Redesigning a nanobody against a Mycobacterium avium NTF2 family protein

The target is a nuclear transport factor 2 (NTF2) family protein from the Mycobacterium avium complex, or possibly one domain of it: MNRDLVLSALKRHRELFNAGDRDRWLANLADEPVLEEPVGSAVRRGWEHFAQIFDVVHLTPGLRLPEPDIVVVSGREAAISFKAPAGTDRLTDVVEIFTVGDDGRIAGVRTFIDPEALPT

The starting binder is a nanobody of 120 residues: QVQLQESGGGLVQAGGSLRLSCAASGSISRFDILGWYRQAPGKEREQVAGIDSDGDTDYADSVKGRFTISRDNDTVYLQMNSLKPEDTAVYYCAAVEYLGGNIFEFYLYWGQGTQVTVSS

The two are predicted to dock like this:
Amino acid sequence: MNRDLVLSALKRHRELFNAGDRDRWLANLADEPVLEEPVGSAVRRGWEHFAQIFDVVHLTPGLRLPEPDIVVVSGREAAISFKAPAGTDRLTDVVEIFTVGDDGRIAGVRTFIDPEALPT
Amino acid sequence: QVQLQESGGGLVQAGGSLRLSCAASGSISRFDILGWYRQAPGKEREQVAGIDSDGDTDYADSVKGRFTISRDNDTVYLQMNSLKPEDTAVYYCAAVEYLGGNIFEFYLYWGQGTQVTVSS
């Protein structure tokens, strides 16, 4: 069932990321994953941009992927929400849309963050 | 163009110490995060340590208590104590510049690397 496939993919994505397991985290991505982060910026194709995000976040002291506040699954996509730092000591809402391939690997991520919540 | 240059690598016996330095082709004060990665032969690049502009730090579990990252206005350092053969790797300086102060848009810069070899 697509729901279980998608939920398992999201769980692996978050857990491998937070464990710092770069090799397995990248192996959980499709061959040509698509990234739009944030939505409205250039669409990036390929695992290399995901690797850059992994590397940047793991350099950042104290930063981890939090458990999502909301998870909604529809077909092979999921919308999640969580709170993340936006360059301040305050948290802001983030929404991400994940696309999961037939093999249970992450095929796409689109990250929504309100431009008004970002520092200038 | 930003250029990062590592120095201080070399050959050392197990139990010994080395101090790595990294300088930028400008001031490192422009960067939001600075840090160190390493890549051993046949392995993927892995995070070693990171430091933000507030001086907060993060370390890989494998180096905690043995390695210390620090910075001044011009240079970021990695003090490596109690070195083990498994610390043998090329060590890369990394720098992150956030766009608008958020973790979702960034530039990631890499140094050329410096070899650290720890003999038994």
């Amino acid at each position: 069932m697509n729901r279980d496939l998608v939920l398992s993919a999201l769980k692996r994505h978050r857990e491998l990321f937070n464990a710092g397991d770069r090799d397995r985290w990248l192996a959980n991505l499709a061959d040509e994953p698509v990234l739009e982060e944030p939505v409205g910026s250039a669409v990036r194709r390929g695992w290399e941009h995901f690797a850059q995000i992994f590397d940047v976040v793991h350099l950042t002291p104290g930063l981890r992927l939090p458990e999502p506040d909301i998870v909604v699954v529809s077909g092979r996509e999921a919308a999640i929400s969580f709170k993340a730092p936006a360059g301040t000591d305050r948290l802001t809402d983030v929404v991400e849309i994940f696309t999961v391939g037939d093999d249970g690997r992450i095929a796409g991520v689109r990250t929504f963050i309100d431009p008004e919540a970002l520092p200038t | 163009q930003v250029q990062l240059q590592e120095s201080g690598g070399g050959l050392v016996q197990a139990g010994g110490s080395l101090r790595l330095s990294c300088a930028a082709s400008g001031s490192i004060s422009r960067f939001d995060i600075l840090g160190w990665y390493r890549q051993a032969p046949g392995k993927e690049r892995e995070q070693v340590a990171g430091i933000d502009s507030d001086g907060d730090t993060d370390y890989a579990d494998s180096v905690k208590g043995r390695f210390t990252i620090s910075r001044d206005n011009d240079t970021v350092y990695l003090q490596m104590n109690s070195l083990k053969p498994e610390d043998t790797a090329v060590y890369y300086c990394a720098a992150v510049e956030y766009l608008g102060g958020n973790i979702f848009e960034f530039y990631l810069y890499w140094g050329q690397g410096t070899q650290v070899t720890v003999s038994s």

Residues are numbered sequentially along each chain, with no antibody numbering scheme. Every structure and binding outcome here is computed, and nothing is measured.

The site centers on the target's helix from Q52 to L59 and the loop after it, which holds T60, P61 and R64. The nanobody meets this stretch with its framework and all three binding loops, or CDRs. CDR3 also reaches a largely nonpolar target patch around V94, T111 and I113, next to E37. Each step modifies the running best, initially the starting design.

What happens with Y98S and G101S in CDR3? The pair is predicted to weaken binding and is dropped. Y98 hydrogen bonds to the target's T60, while the shorter serine finds no steady partner. G101 makes a backbone hydrogen bond with target G87, whereas S101 only grazes L118, P119 and T120. Salt bridges to target R22 and R64 and a hydrogen bond to H58 also disappear, so the disturbance is broad and neither replacement can be singled out.

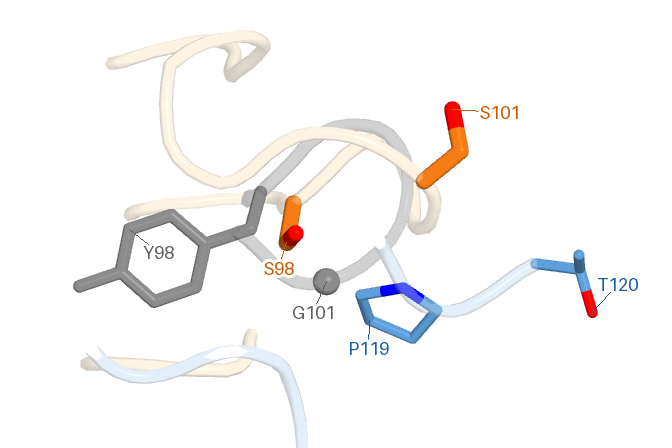
G101S and Y98S near target P119 and T120, with the old binder laid onto the new pose, old side chains in gray, new ones in orange and target residues in blue. The close-ups each come from a single predicted structure, whose polar contacts are dashed; the text counts only contacts that most of the models share.

How do D52N and G100T fare? Predicted binding stays about level, and neither is kept. In CDR2, N52 rests against target P61 just as the aspartate does, suggesting that this contact needs no charge. In CDR3, position 100 only brushes the end of the target chain as either residue.

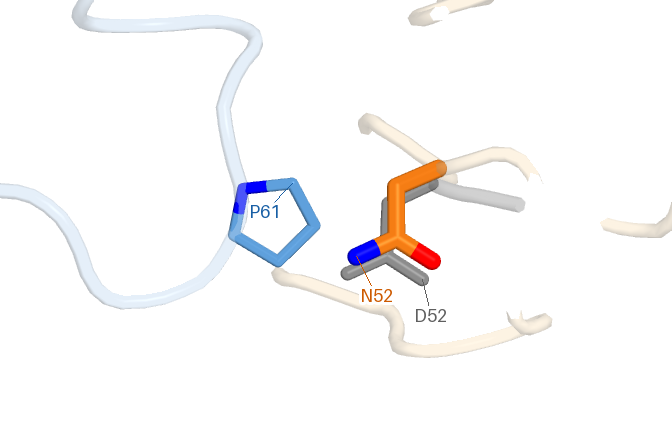
D52N beside target P61.

What about S53R in CDR2 with Y107N in CDR3? They make little difference to predicted binding, so the running best stands. Neither position has a steady target contact before or after, which probably explains why adding a charge and removing a ring matter so little.

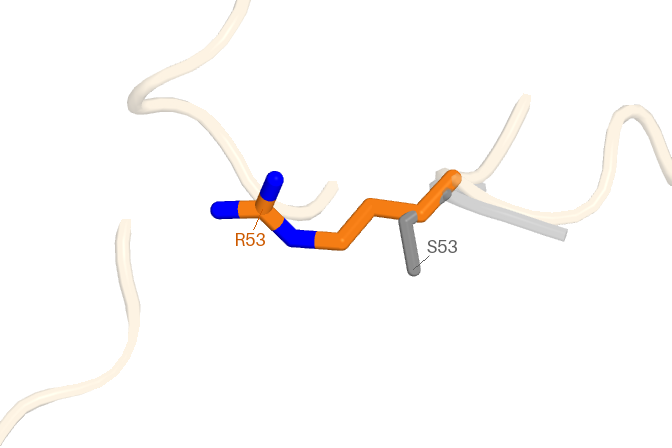
S53R, with no target residue near enough to draw.

Does D52E change anything? Predicted binding is essentially unchanged, and D52 stays. The longer acid still lies against target P61. The salt bridge from framework E44 to target R22 is lost along the way, hinting that it contributes little.

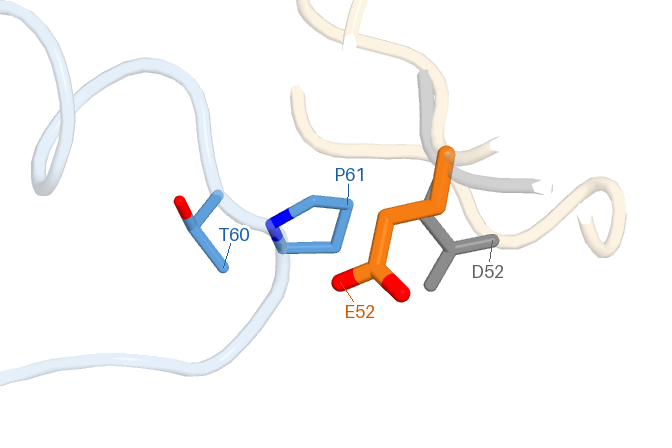
D52E with target T60 and P61.

What do G100N and F106W do in CDR3? Together they are predicted to boost binding, and both enter the running best. F106 lies along the target helix against Q52, I53 and V56, and tryptophan's larger ring keeps those contacts while reaching H49. N100 has no steady contact, and the binder's D56 eases away from target P61. Fuller coverage of the helix is a plausible cause, though this step does not separate the two replacements.

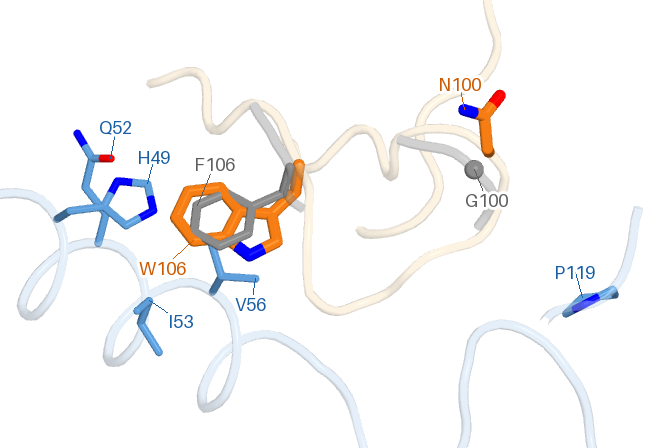
F106W and G100N with target H49, Q52, I53, V56 and P119.

What if D58W in CDR2 accompanies the reversal W106F? This combination is predicted to diminish binding, so D58 and W106 remain. D58 touches target P61 and forms a salt bridge with R64. W58 trades that bridge for wider contact with L59 and T60, including a hydrogen bond to the L59 backbone. Meanwhile the binder's I33 and Y98 lose their hold on target T60, F106 falls short of target H49, and the binder's E44 approaches the like-charged target D21. Either replacement could be responsible.

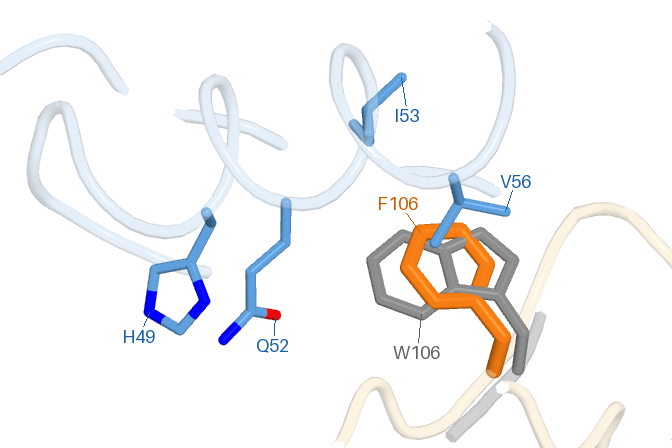
W106F against target H49, Q52, I53 and V56.

How does N102S compare? Binding is predicted to hold roughly steady, and the replacement is not carried forward. N102 leans on target L118, which the shorter serine hardly reaches, so this CDR3 contact seems to be a minor one.

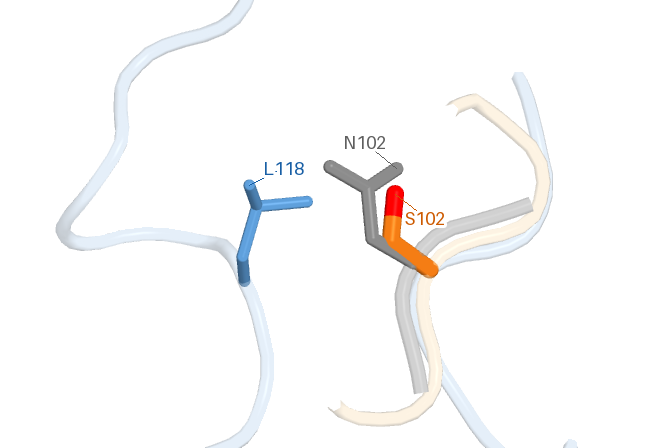
N102S next to target L118.

What comes of L34I in CDR1 with F104M in CDR3? The pair is predicted to weaken binding sharply and is discarded. Position 34 only skims target L59 either way. F104 sits among the target's E37, A84, V94 and I113, and methionine gives up A84 and V94 while picking up L118. The binder's I103 also loses target P85. A flexible chain may fill this patch less well than a flat ring, although L34I could also disturb the nanobody's own packing.

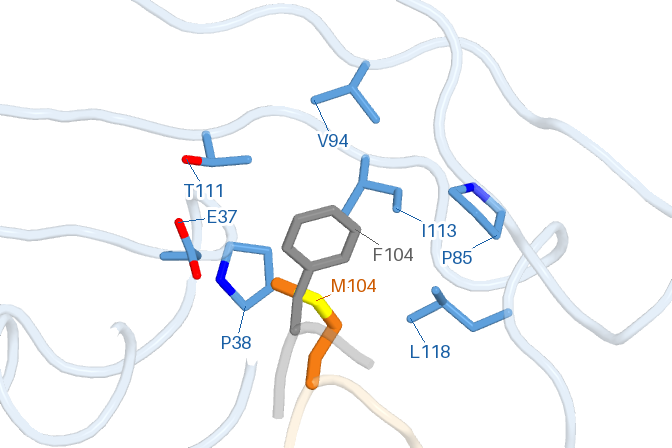
F104M among target E37, P85, V94, I113 and L118.

And I33W in CDR1 with D56E in CDR2? They are predicted to diminish binding greatly, and the running best is unchanged. Beforehand, I33 fits against target L59 and T60, while D56 just brushes P61. The variant cannot be placed reliably on the target, leaving no new contacts to read. Crowding by tryptophan is a reasonable guess.

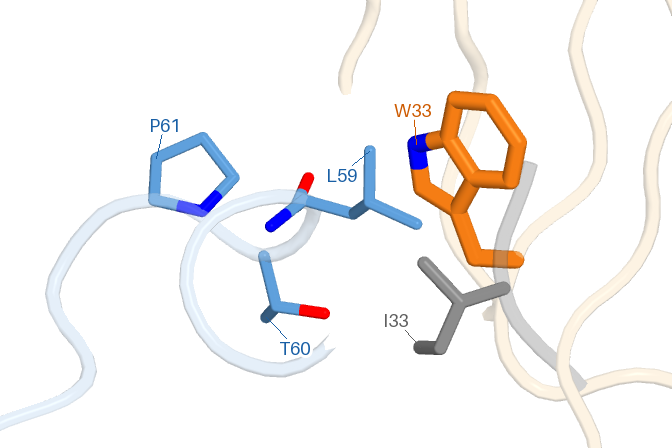
I33W by target L59, T60 and P61.

What is the effect of I51W in CDR2? It is predicted to weaken binding and is set aside. I51 has only glancing contact with target L59 and P61, and W51 has no steady contact at all. The hydrogen bond from the binder's Y98 to target T60 also goes. The contacts offer no clear explanation, and the added bulk may act indirectly.

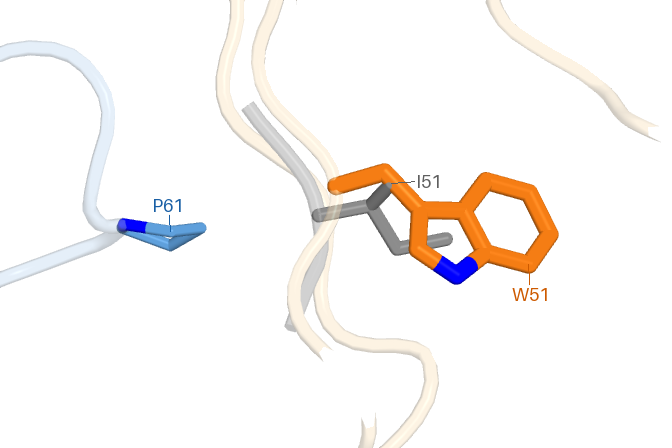
I51W near target P61.

How does the design respond to F104Y? Predicted binding is about the same, so phenylalanine stays. Tyrosine hydrogen bonds to the backbone of target P85 and lies against I113 and L118, but gives up E37, A84 and V94. The binder's Y98 again loses its bond to target T60. With an aromatic ring retained, gains and losses may roughly cancel.

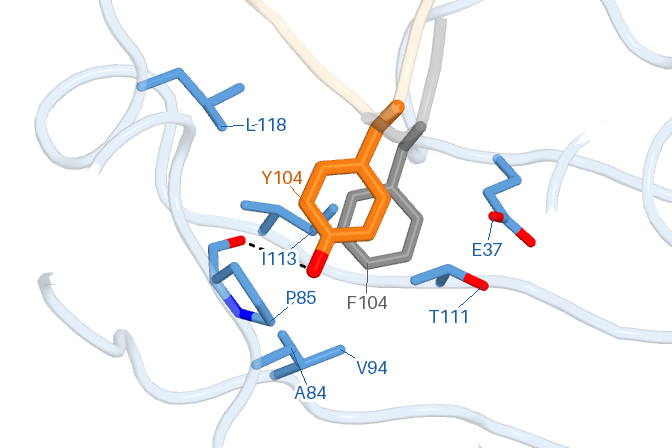
F104Y amid target E37, A84, P85, V94, I113 and L118.

What does I33Y do on its own? It is predicted to weaken binding severely and is rejected. Tyrosine keeps isoleucine's contacts with target L59 and T60 and adds P61, so lost contacts are not the explanation. More likely, a large ring is hard to accommodate where the target helix turns into its loop.

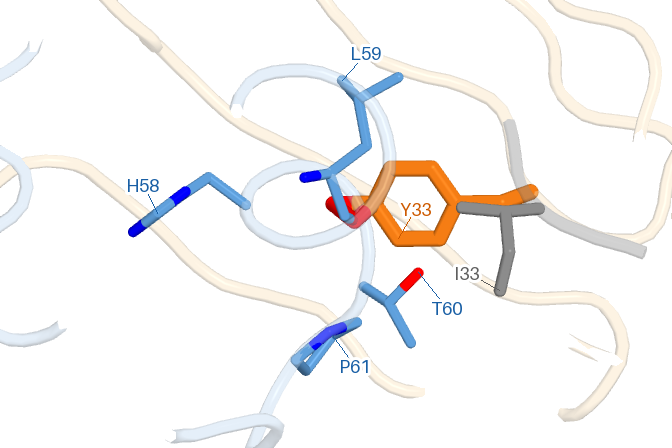
I33Y with target H58, L59, T60 and P61.

What follows from G35L in CDR1 and T57N in CDR2? This step is predicted to diminish binding steeply, and neither replacement survives. G35 lightly touches target L59, and T57 lightly touches target P61, but the variant has no dependable pose. Glycine has no side chain, so it may leave room for L59 that leucine takes away.

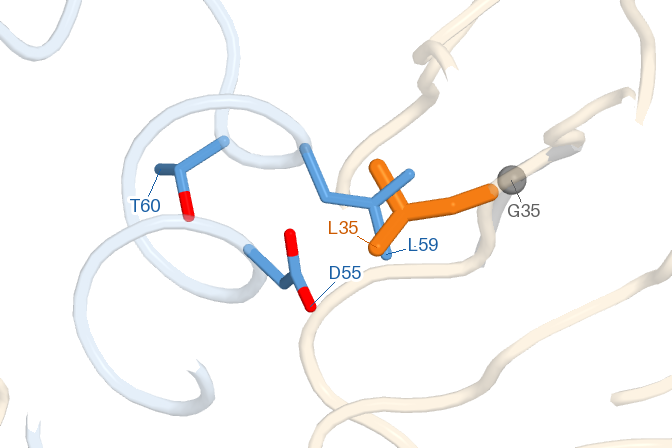
G35L near target D55, L59 and T60, with the variant laid onto the earlier design's pose.

How about G35P with D56V? These too are predicted to weaken binding greatly and are dropped. The original residues only skim target L59 and P61, respectively, and the new complex is too uncertain to interpret. Proline restricts the backbone and removes its hydrogen bond donor, so it might distort the nanobody as well as occupy space.

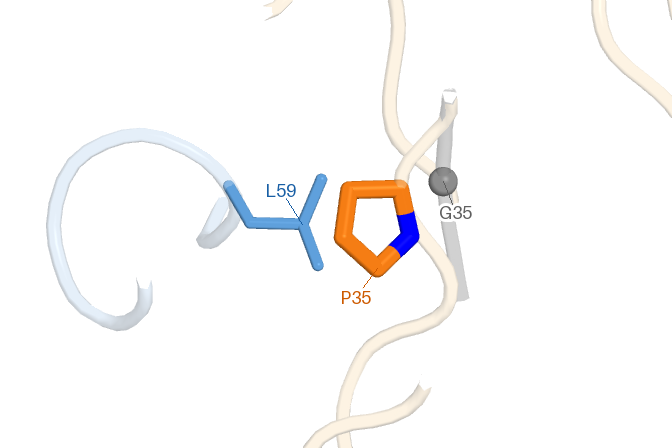
G35P beside target L59, with the variant overlaid on the earlier design's pose.

Where do G35D and N102A lead? They are predicted to diminish binding heavily, and the running best stands. No trustworthy pose shows what becomes of their contacts with target L59 and L118. Since shortening N102 to serine is tolerated, suspicion falls on placing a charged aspartate beside the target's nonpolar L59. All three G35 variants fit a need for glycine, though each carries a second replacement.

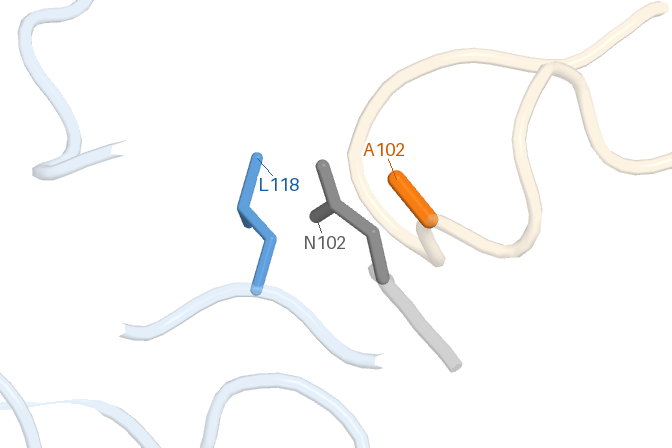
N102A beside target L118.

What happens when I33Q is paired with F104A? Binding is predicted to weaken drastically, so both are discarded. The variant has no reliable placement. I33Q puts a polar group by target L59, while F104A removes the ring that covers target A84, V94 and I113. Either or both could account for the loss.

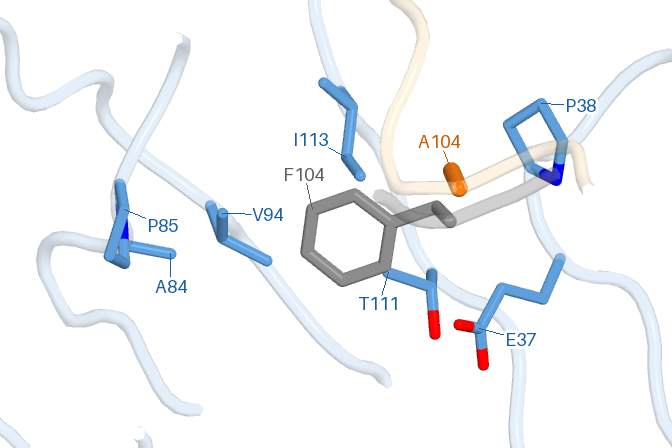
F104A with target E37, A84, V94 and I113.

What do the neighboring replacements I103F and F104W bring? They are predicted to strengthen binding and join the running best. I103 touches target L63 and P85, whereas F103 lies along P85, A86 and G87 and forms a backbone hydrogen bond with A86. W104 keeps target E37, V94 and I113, exchanges A84 for A86 and T111, and hydrogen bonds to the P85 backbone. Broader aromatic packing and the new bonds appear to outweigh losing the bond from the binder's Y98 to target T60, though the credit belongs to the pair.

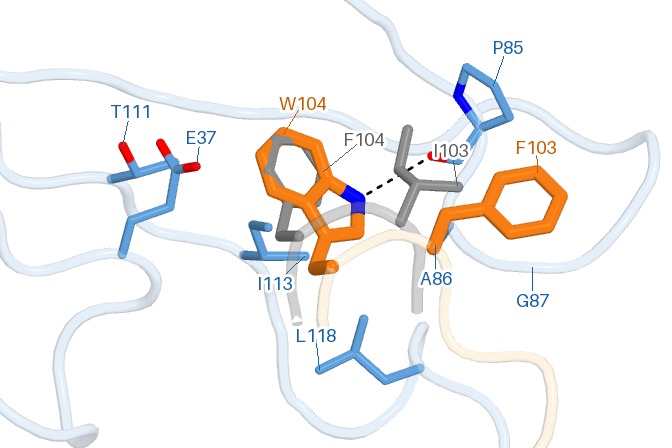
F104W and I103F with target E37, P85, A86, G87, T111 and I113.

How does I33A fare? It is predicted to boost binding and is carried forward. Alanine still touches target L59 and T60. The binder's V96 now reaches target L59, and its Y98 meets target V56 and regains the bond to T60, while W104 lets go of target A86 and T111. The small side chain seems to let the helix settle closer, consistent with the poor showing of the tyrosine, tryptophan and glutamine variants.

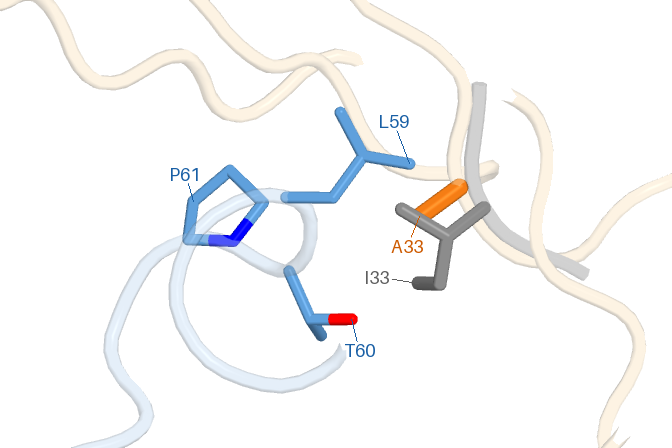
I33A against target L59, T60 and P61.

What about G50L in CDR2 with A94I in CDR3? The pair is predicted to diminish binding sharply and is not kept. G50 grazes target L59 and P61, and A94 sits against target L59. The variant yields no credible pose, but both replacements add bulk near that leucine and may leave it nowhere to sit.

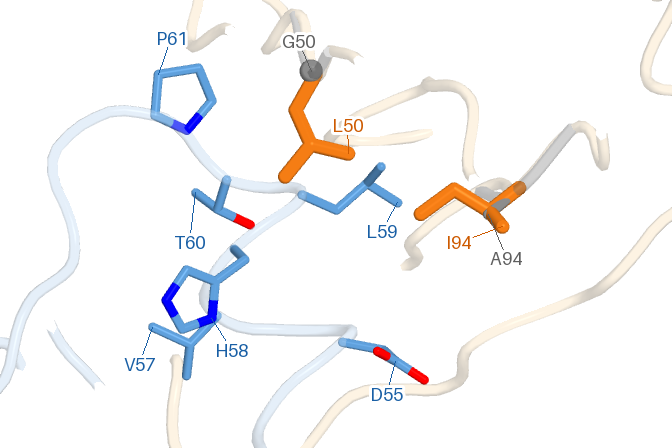
G50L and A94I near target D55, H58, L59 and P61, with the variant laid onto the earlier design's pose.

The overall best design carries I33A, G100N, I103F, F104W and F106W. Together they are predicted to strengthen binding greatly over the start, with a confidently modelled interface.

Its sequence is: QVQLQESGGGLVQAGGSLRLSCAASGSISRFDALGWYRQAPGKEREQVAGIDSDGDTDYADSVKGRFTISRDNDTVYLQMNSLKPEDTAVYYCAAVEYLNGNFWEWYLYWGQGTQVTVSS

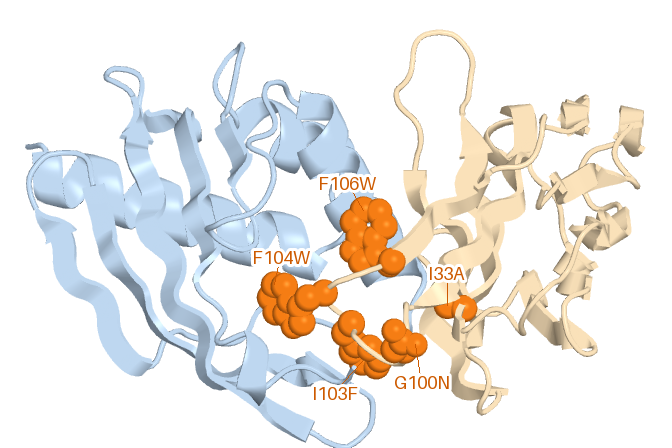
The whole final complex, with the target in pale blue, the binder in pale orange and side chains that differ from the start as orange spheres.

The predictions favor a binder that leaves room for the target's L59 and the loop after it. That means alanine at binder position 33 and, judging from paired replacements, small residues like G35, G50 and A94. Around them, the binder's V96, Y98, L108 and W110 line the helix, while Y37 and Q47 hydrogen bond to the target backbone at D55 and H58.

Farther along CDR3, the predictions favor large aromatics: F103 along the target's P85 to T88, W104 on the patch at V94 and I113, and W106 against Q52, I53 and V56. Binder positions 52, 53, 100, 102 and 107 appear more forgiving. The changes to avoid are bulk at 33 or 51, crowding around target L59 and, on the evidence of paired replacements, giving up the rings at 98 and 104.